# Mutational analysis of a minibinder against a DUF2493 protein

Target, a bacterial DUF2493 domain-containing protein: MRVAIVGSRDRKDREAVAAAVRALPSGTVVVSGGCDGPDIWAAETARECGLEVVEHLPDLTGCRRRHEYTEAYYARNRVVAADCDQMIAFVNQARKGGTEYTIKQALKAGKPVQIM

Starting design, a 93-residue minibinder: GESLEELLARNAREDEEAFERVRAAGSAGLAEEIAQVLFESIIEMFDENDPSARQKRRMTRQIGRAVMEDAGVSPELQRQAMRLLVRKVRAHQ

In silico complex, binder last:
Amino acid sequence: MRVAIVGSRDRKDREAVAAAVRALPSGTVVVSGGCDGPDIWAAETARECGLEVVEHLPDLTGCRRRHEYTEAYYARNRVVAADCDQMIAFVNQARKGGTEYTIKQALKAGKPVQIM
Amino acid sequence: GESLEELLARNAREDEEAFERVRAAGSAGLAEEIAQVLFESIIEMFDENDPSARQKRRMTRQIGRAVMEDAGVSPELQRQAMRLLVRKVRAHQ
């Protein structure tokens, strides 16, 4: 079972992320995008629990302008959504940004998404 | 909501507008205006993509340098604007 933990860096509830990870069954692989906030907190907690962590980082090679960096980050989000069986998402108040895109990719693939 | 294609098109359009503002400010010798234009663009990208602290520092310098070089900003003015930009980004965090 591969569970993606995604979320906005605007979240400040580190313990809610940790609790969600601690509730995962043994043998769960935690999939993370390596972003500030929930991604890193989930990876840290998963390692403390002895769960395998798979991180997908963006390929920023050759980026010069803002829009190229944005494209690289969104490509990474597609990989995260593709690599999981289900997702737990810690959303921001505005319900905008890369986390929402990642949620949409998972939902399009028929994967369950729990919104926190 | 905005699709990825719409977001990227908007960002590319905004990147071109920012470039023209940097070019104009560079011709006028206005380091603070250059830094402000770059800051606005960079912060929006950070808010969108949640880069790590290390990536933020690297991207600030890389984007700022690339835009100012492409805009023909003099080396001295680039140094002045970069110092201001880095300060603005740090203060925002």

The site centres on a target helix carrying Arg66, His67, Tyr69, Thr70, Tyr73 and Tyr74. The preceding loop contributes Leu60, Arg64 and Arg65, and other target loops present Arg9 and Asp36. Three binder helices face this aromatic, arginine-rich surface.

All structures and effects of mutations are computed rather than measured. Each variant is built from and compared with the template, the best design at that point.

## Around the target's tyrosines and Arg9

With E48I and D70E, the binder may well bind less avidly, the prediction suggests. In helix 2, binder Glu48 hydrogen-bonds to target Tyr74 and, backbone to backbone, to Gly98, whereas isoleucine only grazes target Thr70 and Tyr74. In helix 3, binder Glu70 keeps the salt bridge to target Arg65 but loses that to Arg64. Either loss could be responsible, and neither mutation is kept.

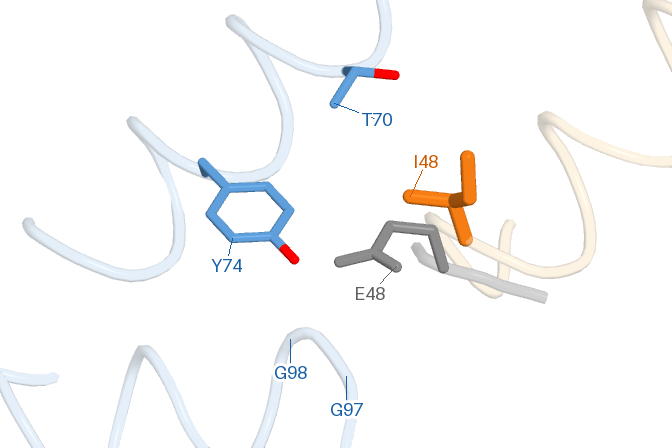
E48I beside target Thr70, Tyr74, Gly97 and Gly98, with the old side chain gray, the new one orange and target residues blue. In every panel, a dashed line is a polar contact in that particular model; only those that persist from model to model count as bonds in the text.

The N49L variant is predicted to bind better than the template. Binder Asn49, in helix 2, hydrogen-bonds to target Thr70 and rests against Tyr73. Leucine gives up that bond but lies against target Tyr69, Thr70 and Tyr73, suggesting that nonpolar contact with the rings is worth more here. This variant becomes the template.

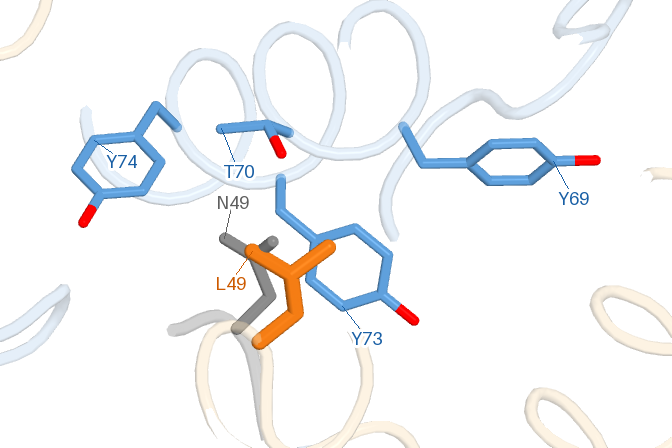
N49L among target Tyr69, Thr70, Tyr73 and Tyr74.

Once D47E is introduced, predicted binding is neither tighter nor weaker, and the template stands. Binder Asp47, in helix 2, forms a salt bridge with target Arg9, which the longer glutamate hardly contacts. The bridge apparently contributes little.

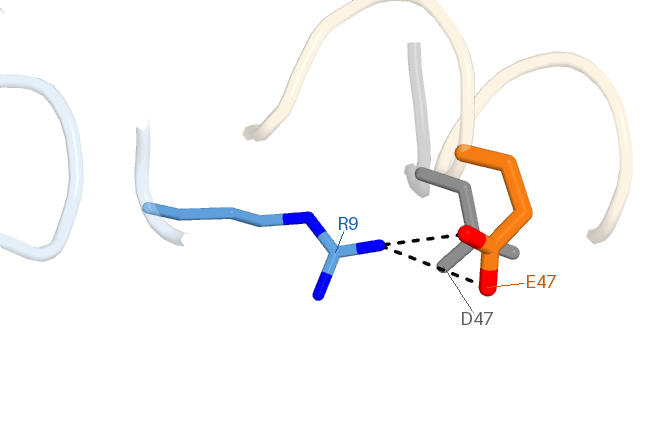
D47E beside target Arg9.

In this model, E48P with L49M appears to leave the binder far worse at binding, and both are discarded. Binder Pro48 lacks the glutamate's hydrogen bond to target Tyr74, though its backbone bonds to Gly98. Binder Met49 retains target Tyr73 but loses Tyr69 and Thr70. New bonds from binder Asn11 and Asp15 to target Arg66 do not compensate. Proline may strain helix 2, methionine may fit poorly, or both.

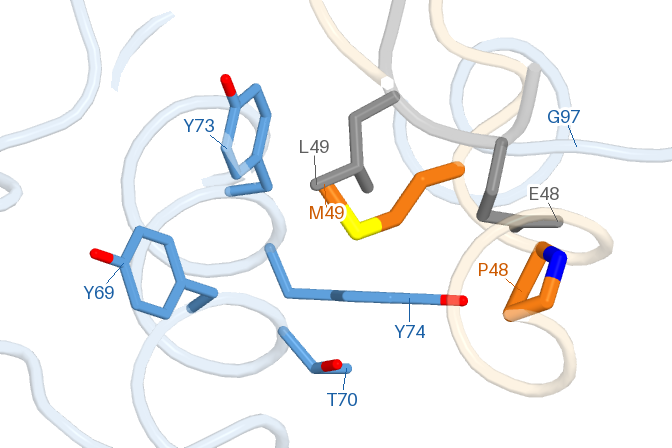
L49M and E48P with target Tyr69, Thr70, Tyr73, Tyr74 and Gly97.

The variant combining L4R and F46W is expected to bind less tightly than the template, which is retained. In helix 1, binder Arg4 preserves the leucine's contacts with target Tyr74 and Tyr101 and adds a salt bridge to Glu71, but brings positive charge near target Arg78. Binder position 46 only brushes target Arg9 with either ring. Charge repulsion is a plausible cause, although the bulkier tryptophan cannot be excluded.

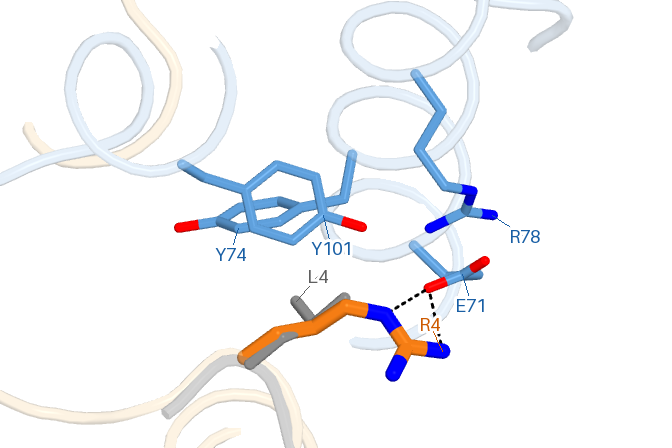
L4R with target Glu71, Tyr74, Arg78 and Tyr101.

Assessed for binding to the target, the Q55Y variant is computed to match the template and is not adopted. Binder Gln55, in helix 3, hydrogen-bonds to target Tyr73, while tyrosine merely skims Leu57 and Tyr73. Binder Met59 also loses target Tyr73, and the backbone of binder Ala53 gains a bond to target Asp36, perhaps offsetting these losses.

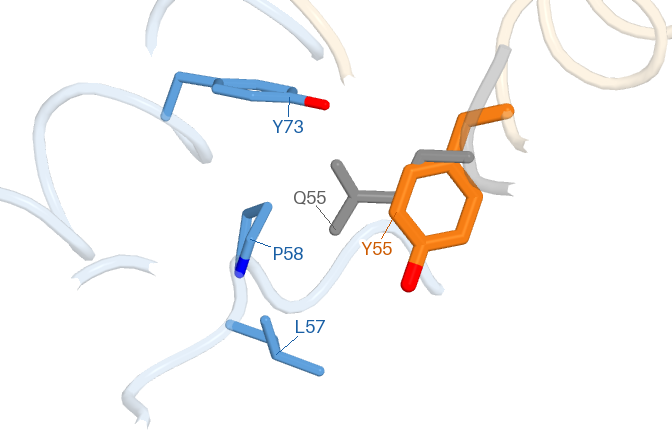
Q55Y near target Leu57, Pro58 and Tyr73.

With L49S, the binder is predicted to bind far less avidly, so leucine stays. The small, polar serine reaches target Tyr73 but not Tyr69 or Thr70. This single mutation supports the inference that binder position 49 needs enough nonpolar bulk to span these residues.

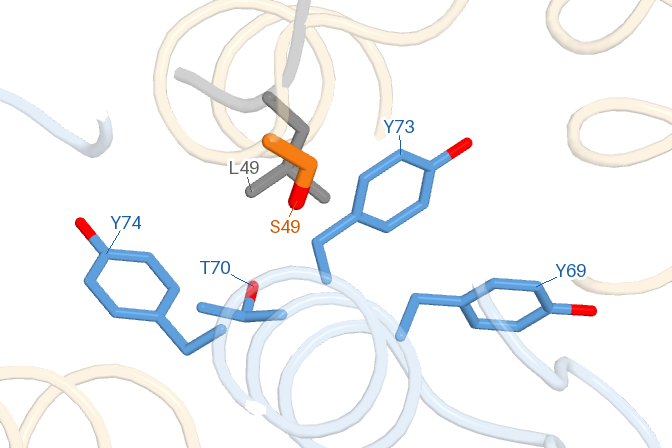
L49S among target Tyr69, Thr70, Tyr73 and Tyr74.

## The target surface from Arg64 to Tyr69

The variant carrying D15H and I63Y is judged better than the template in predicted binding. In helix 1, binder His15 keeps the aspartate's contacts with target Arg65 and Arg66, including a hydrogen bond to the Arg66 backbone, but drops the bonds to His67. In helix 3, binder Ile63 touches only target Tyr69, whereas Tyr63 also lies against Arg66 and bonds to Tyr69 through its own backbone. Binder Asp70 loses its bridge to target Arg65. Aromatic rings often sit well against arginine, which may explain the gain, but the two effects cannot be separated. Both mutations enter the template.

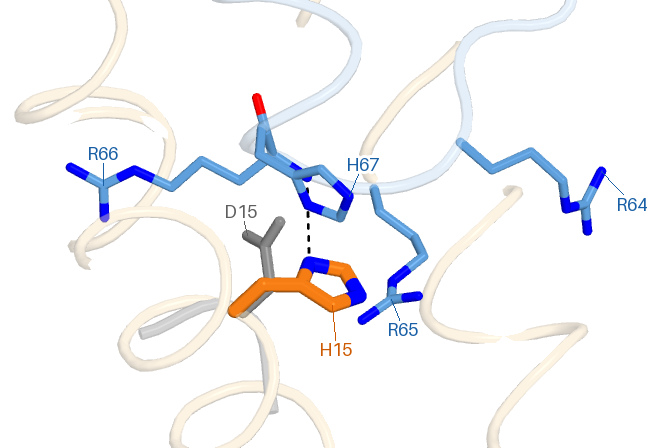
D15H beside target Arg64, Arg65, Arg66 and His67.

Once H15Q and M45W are introduced, the design becomes a weaker binder in the prediction and is set aside. Binder Gln15 still bonds to the backbone of target Arg66 but no longer packs against that residue. In helix 2, binder Trp45 touches target Arg66 and Tyr69 as methionine does, yet binder Tyr63 loses Arg66 and binder Ala12 loses target His67. Removing the histidine ring or crowding in tryptophan may loosen this region.

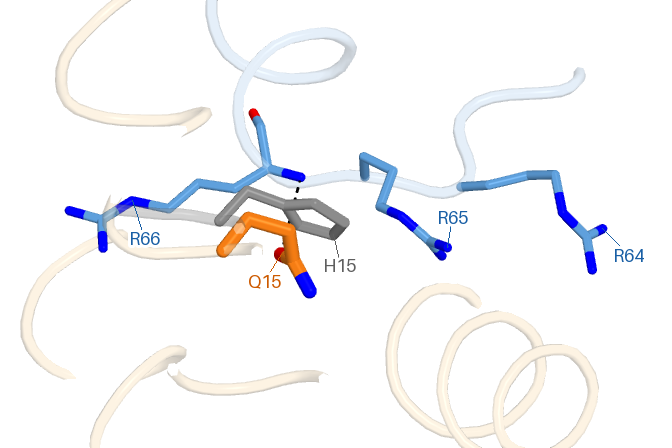
H15Q beside target Arg64, Arg65 and Arg66.

As modelled, L7R with Y63N leaves the binder much worse at binding, and the template is unchanged. In helix 1, binder Arg7 stays against target Thr70 but trades the leucine's packing against Tyr74 for a hydrogen bond. Binder Asn63 keeps target Tyr69 and bonds to the Arg64 backbone, but both it and binder His15 cease to pack against target Arg66. Each mutation exchanges packing for a polar contact, which may account for the decline.

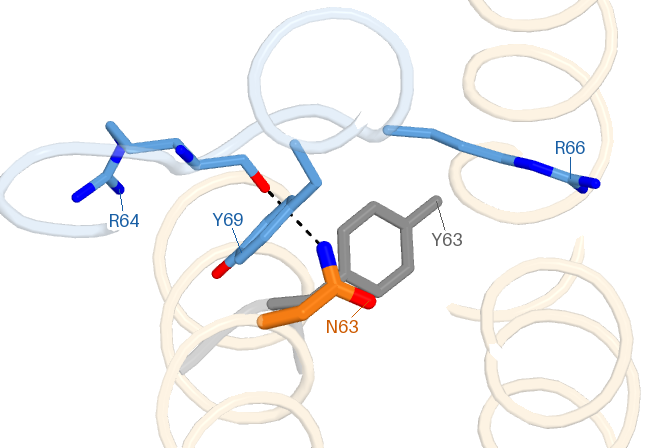
Y63N with target Arg64, Arg66 and Tyr69.

## The flanking target loops

Taken alone, K56V is expected to give binding as tight as the template's and is not carried forward. Binder Lys56, in helix 3, has only marginal contact with target Asp36, and valine has no consistent partner, so there seems little to lose.

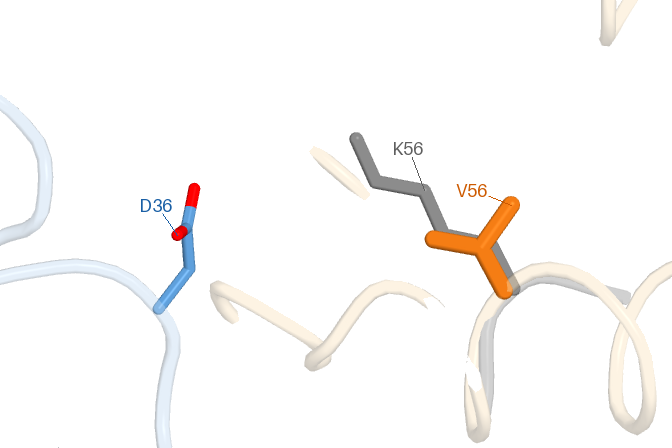
K56V near target Asp36.

Assessed on the present template, D47E again gives equivalent predicted binding, and aspartate is retained. As before, the salt bridge to target Arg9 dwindles to a glancing contact.

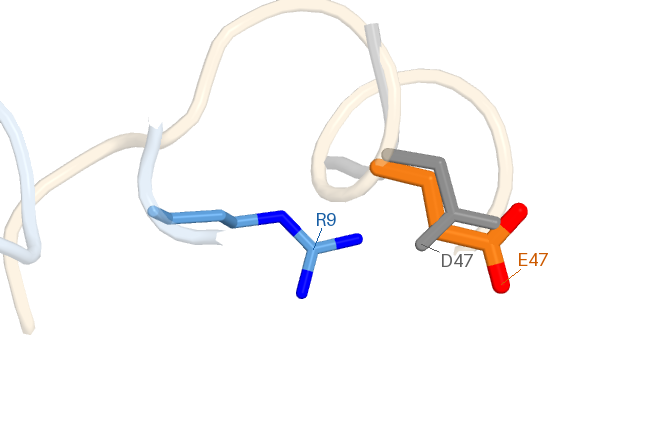
D47E next to target Arg9.

With R58Y and E69M, both in helix 3, the binder is predicted to bind much as before. Binder Tyr58 rests on target Leu60 as the arginine does, while binder Met69 forfeits a salt bridge to target Arg64. Binder Gln62 also loses its hydrogen bonds to the target. These polar contacts appear dispensable, but the pair offers no gain and is left out.

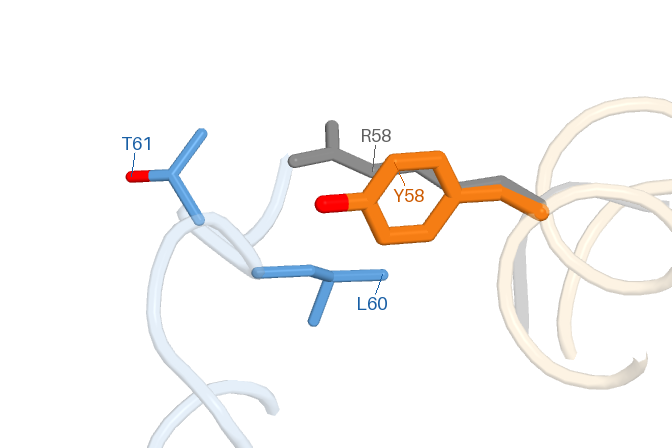
R58Y beside target Leu60 and Thr61.

The Q62M variant is judged equivalent in computed binding, leaving the template in place. Binder Gln62 hydrogen-bonds to target Tyr69 and the backbones of Leu60 and Cys63. Methionine simply leans on target Leu60, which binder Arg58 no longer does. The hydrogen bonds may be worth little because water can satisfy the same groups.

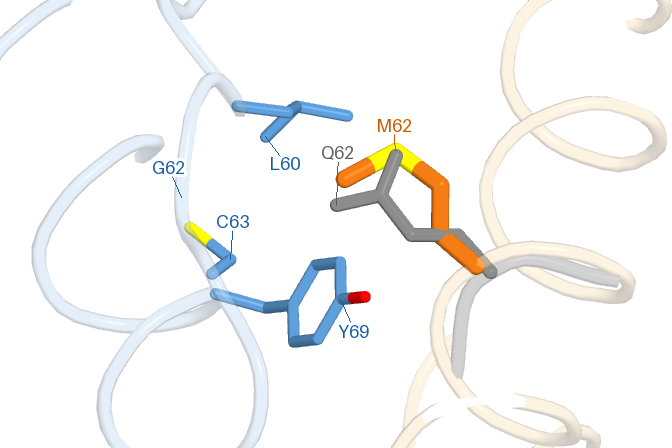
Q62M with target Leu60, Gly62, Cys63 and Tyr69.

## The contact faces of binder helices 2 and 3

Once E48Y and M59F are introduced, predicted binding weakens, and neither is kept. Binder Glu48, which in this template forms a salt bridge with target Arg66, gives way to a tyrosine that hydrogen-bonds to Thr70. Binder Phe59 keeps the methionine's contacts with target Tyr69 and Tyr73 but loses Leu60. Despite some new contacts nearby, binder Met45 and Leu49 both lose target Tyr69, suggesting that one or both rings disturb the central packing.

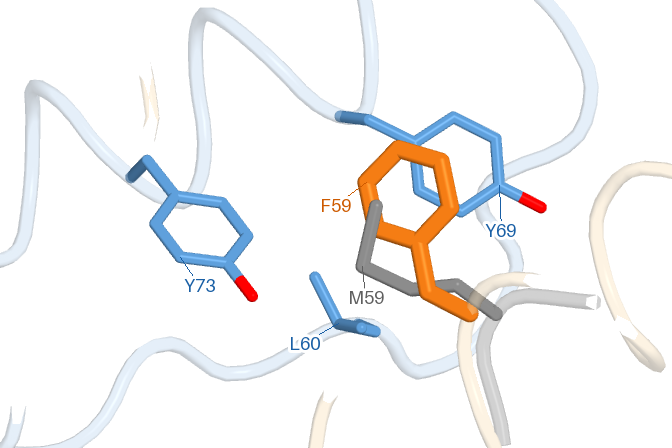
M59F among target Leu60, Tyr69 and Tyr73.

In this model, D47S appears to leave the binder no better or worse at binding, and it is not adopted. Serine loses the salt bridge to target Arg9 and makes no lasting contact, again implying that the bridge matters little.

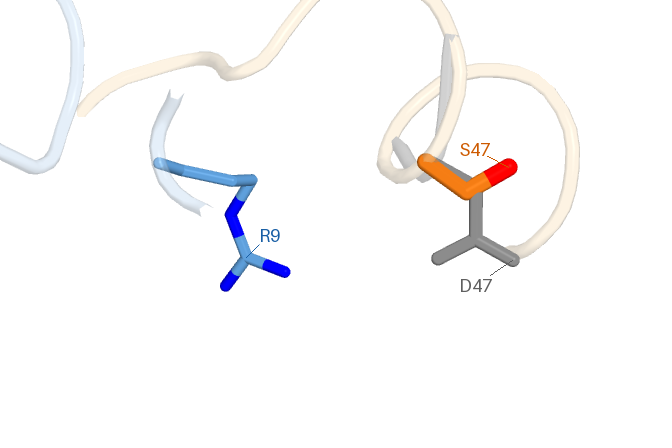
D47S near target Arg9.

Taken alone, the E44V variant is expected to bind as tightly as the template, which stays. In helix 2, valine replaces the salt bridge from binder Glu44 to target Arg66 with packing against the same arginine. A charge therefore seems unnecessary at this position.

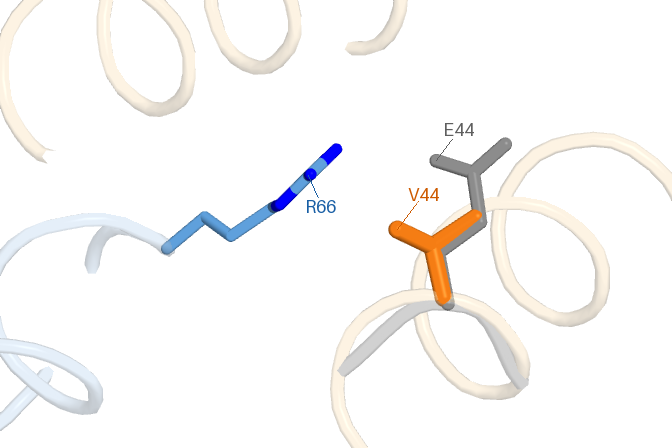
E44V beside target Arg66.

Assessed for binding, the variant with M59F and Y63L is computed to bind less strongly than the template and is dropped. Binder Phe59 again loses target Leu60. Binder Leu63 keeps its contacts with target Tyr69 but lies against Arg65 instead of Arg66. Either change could outweigh a new salt bridge between binder Lys56 and target Asp36.

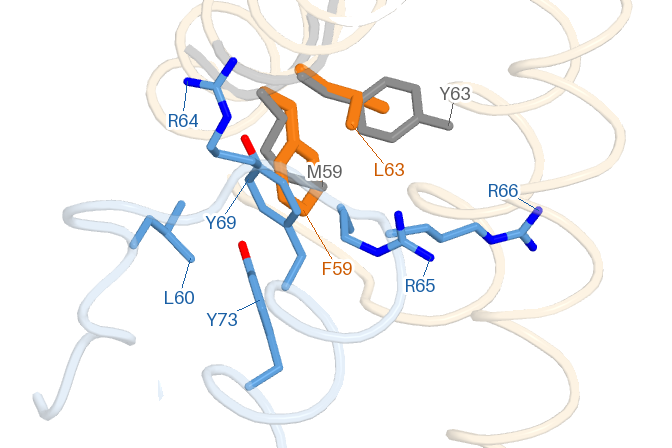
Y63L and M59F with target Leu60, Arg64, Arg65, Arg66, Tyr69 and Tyr73.

## The interface as a whole

The best design carries D15H, N49L and I63Y and is predicted to bind far better than the starting design, with a confidently modelled interface.

Its sequence: GESLEELLARNAREHEEAFERVRAAGSAGLAEEIAQVLFESIIEMFDELDPSARQKRRMTRQYGRAVMEDAGVSPELQRQAMRLLVRKVRAHQ

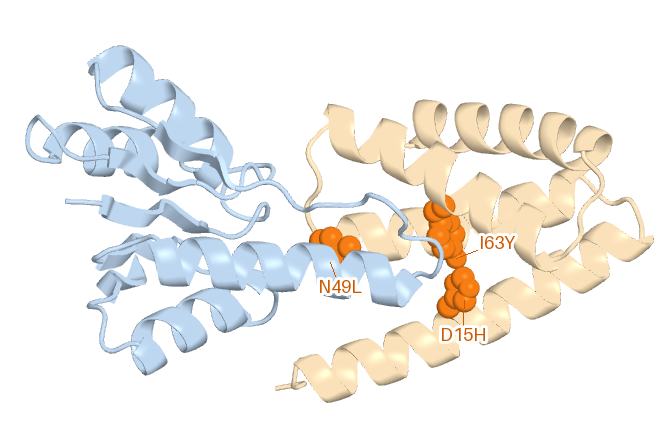
The final complex, with the target pale blue, the binder pale orange and side chains that differ from the start as orange spheres.

The predictions favor close packing around target Arg66, Tyr69, Thr70 and Tyr73. The clearest preference is for leucine at binder position 49, where asparagine does worse and serine far worse. Binder His15 and Tyr63 are favored as a pair, both placing rings against target Arg66. Keeping binder Leu4 and Leu7 against target Tyr74, the flexible binder Met45 and Met59 against target Tyr69, and binder Glu48 also looks preferable, although that evidence comes only from double mutants.

Binder positions 44, 47, 55, 56, 58, 62 and 69 tolerate the substitutions tried, even where salt bridges or hydrogen bonds disappear. The predictions argue against a small polar residue at binder position 49 and, less directly, against proline in helix 2, positive charge near target Arg78, bulky rings at binder positions 45, 48 and 59, and removing the ring at binder position 63.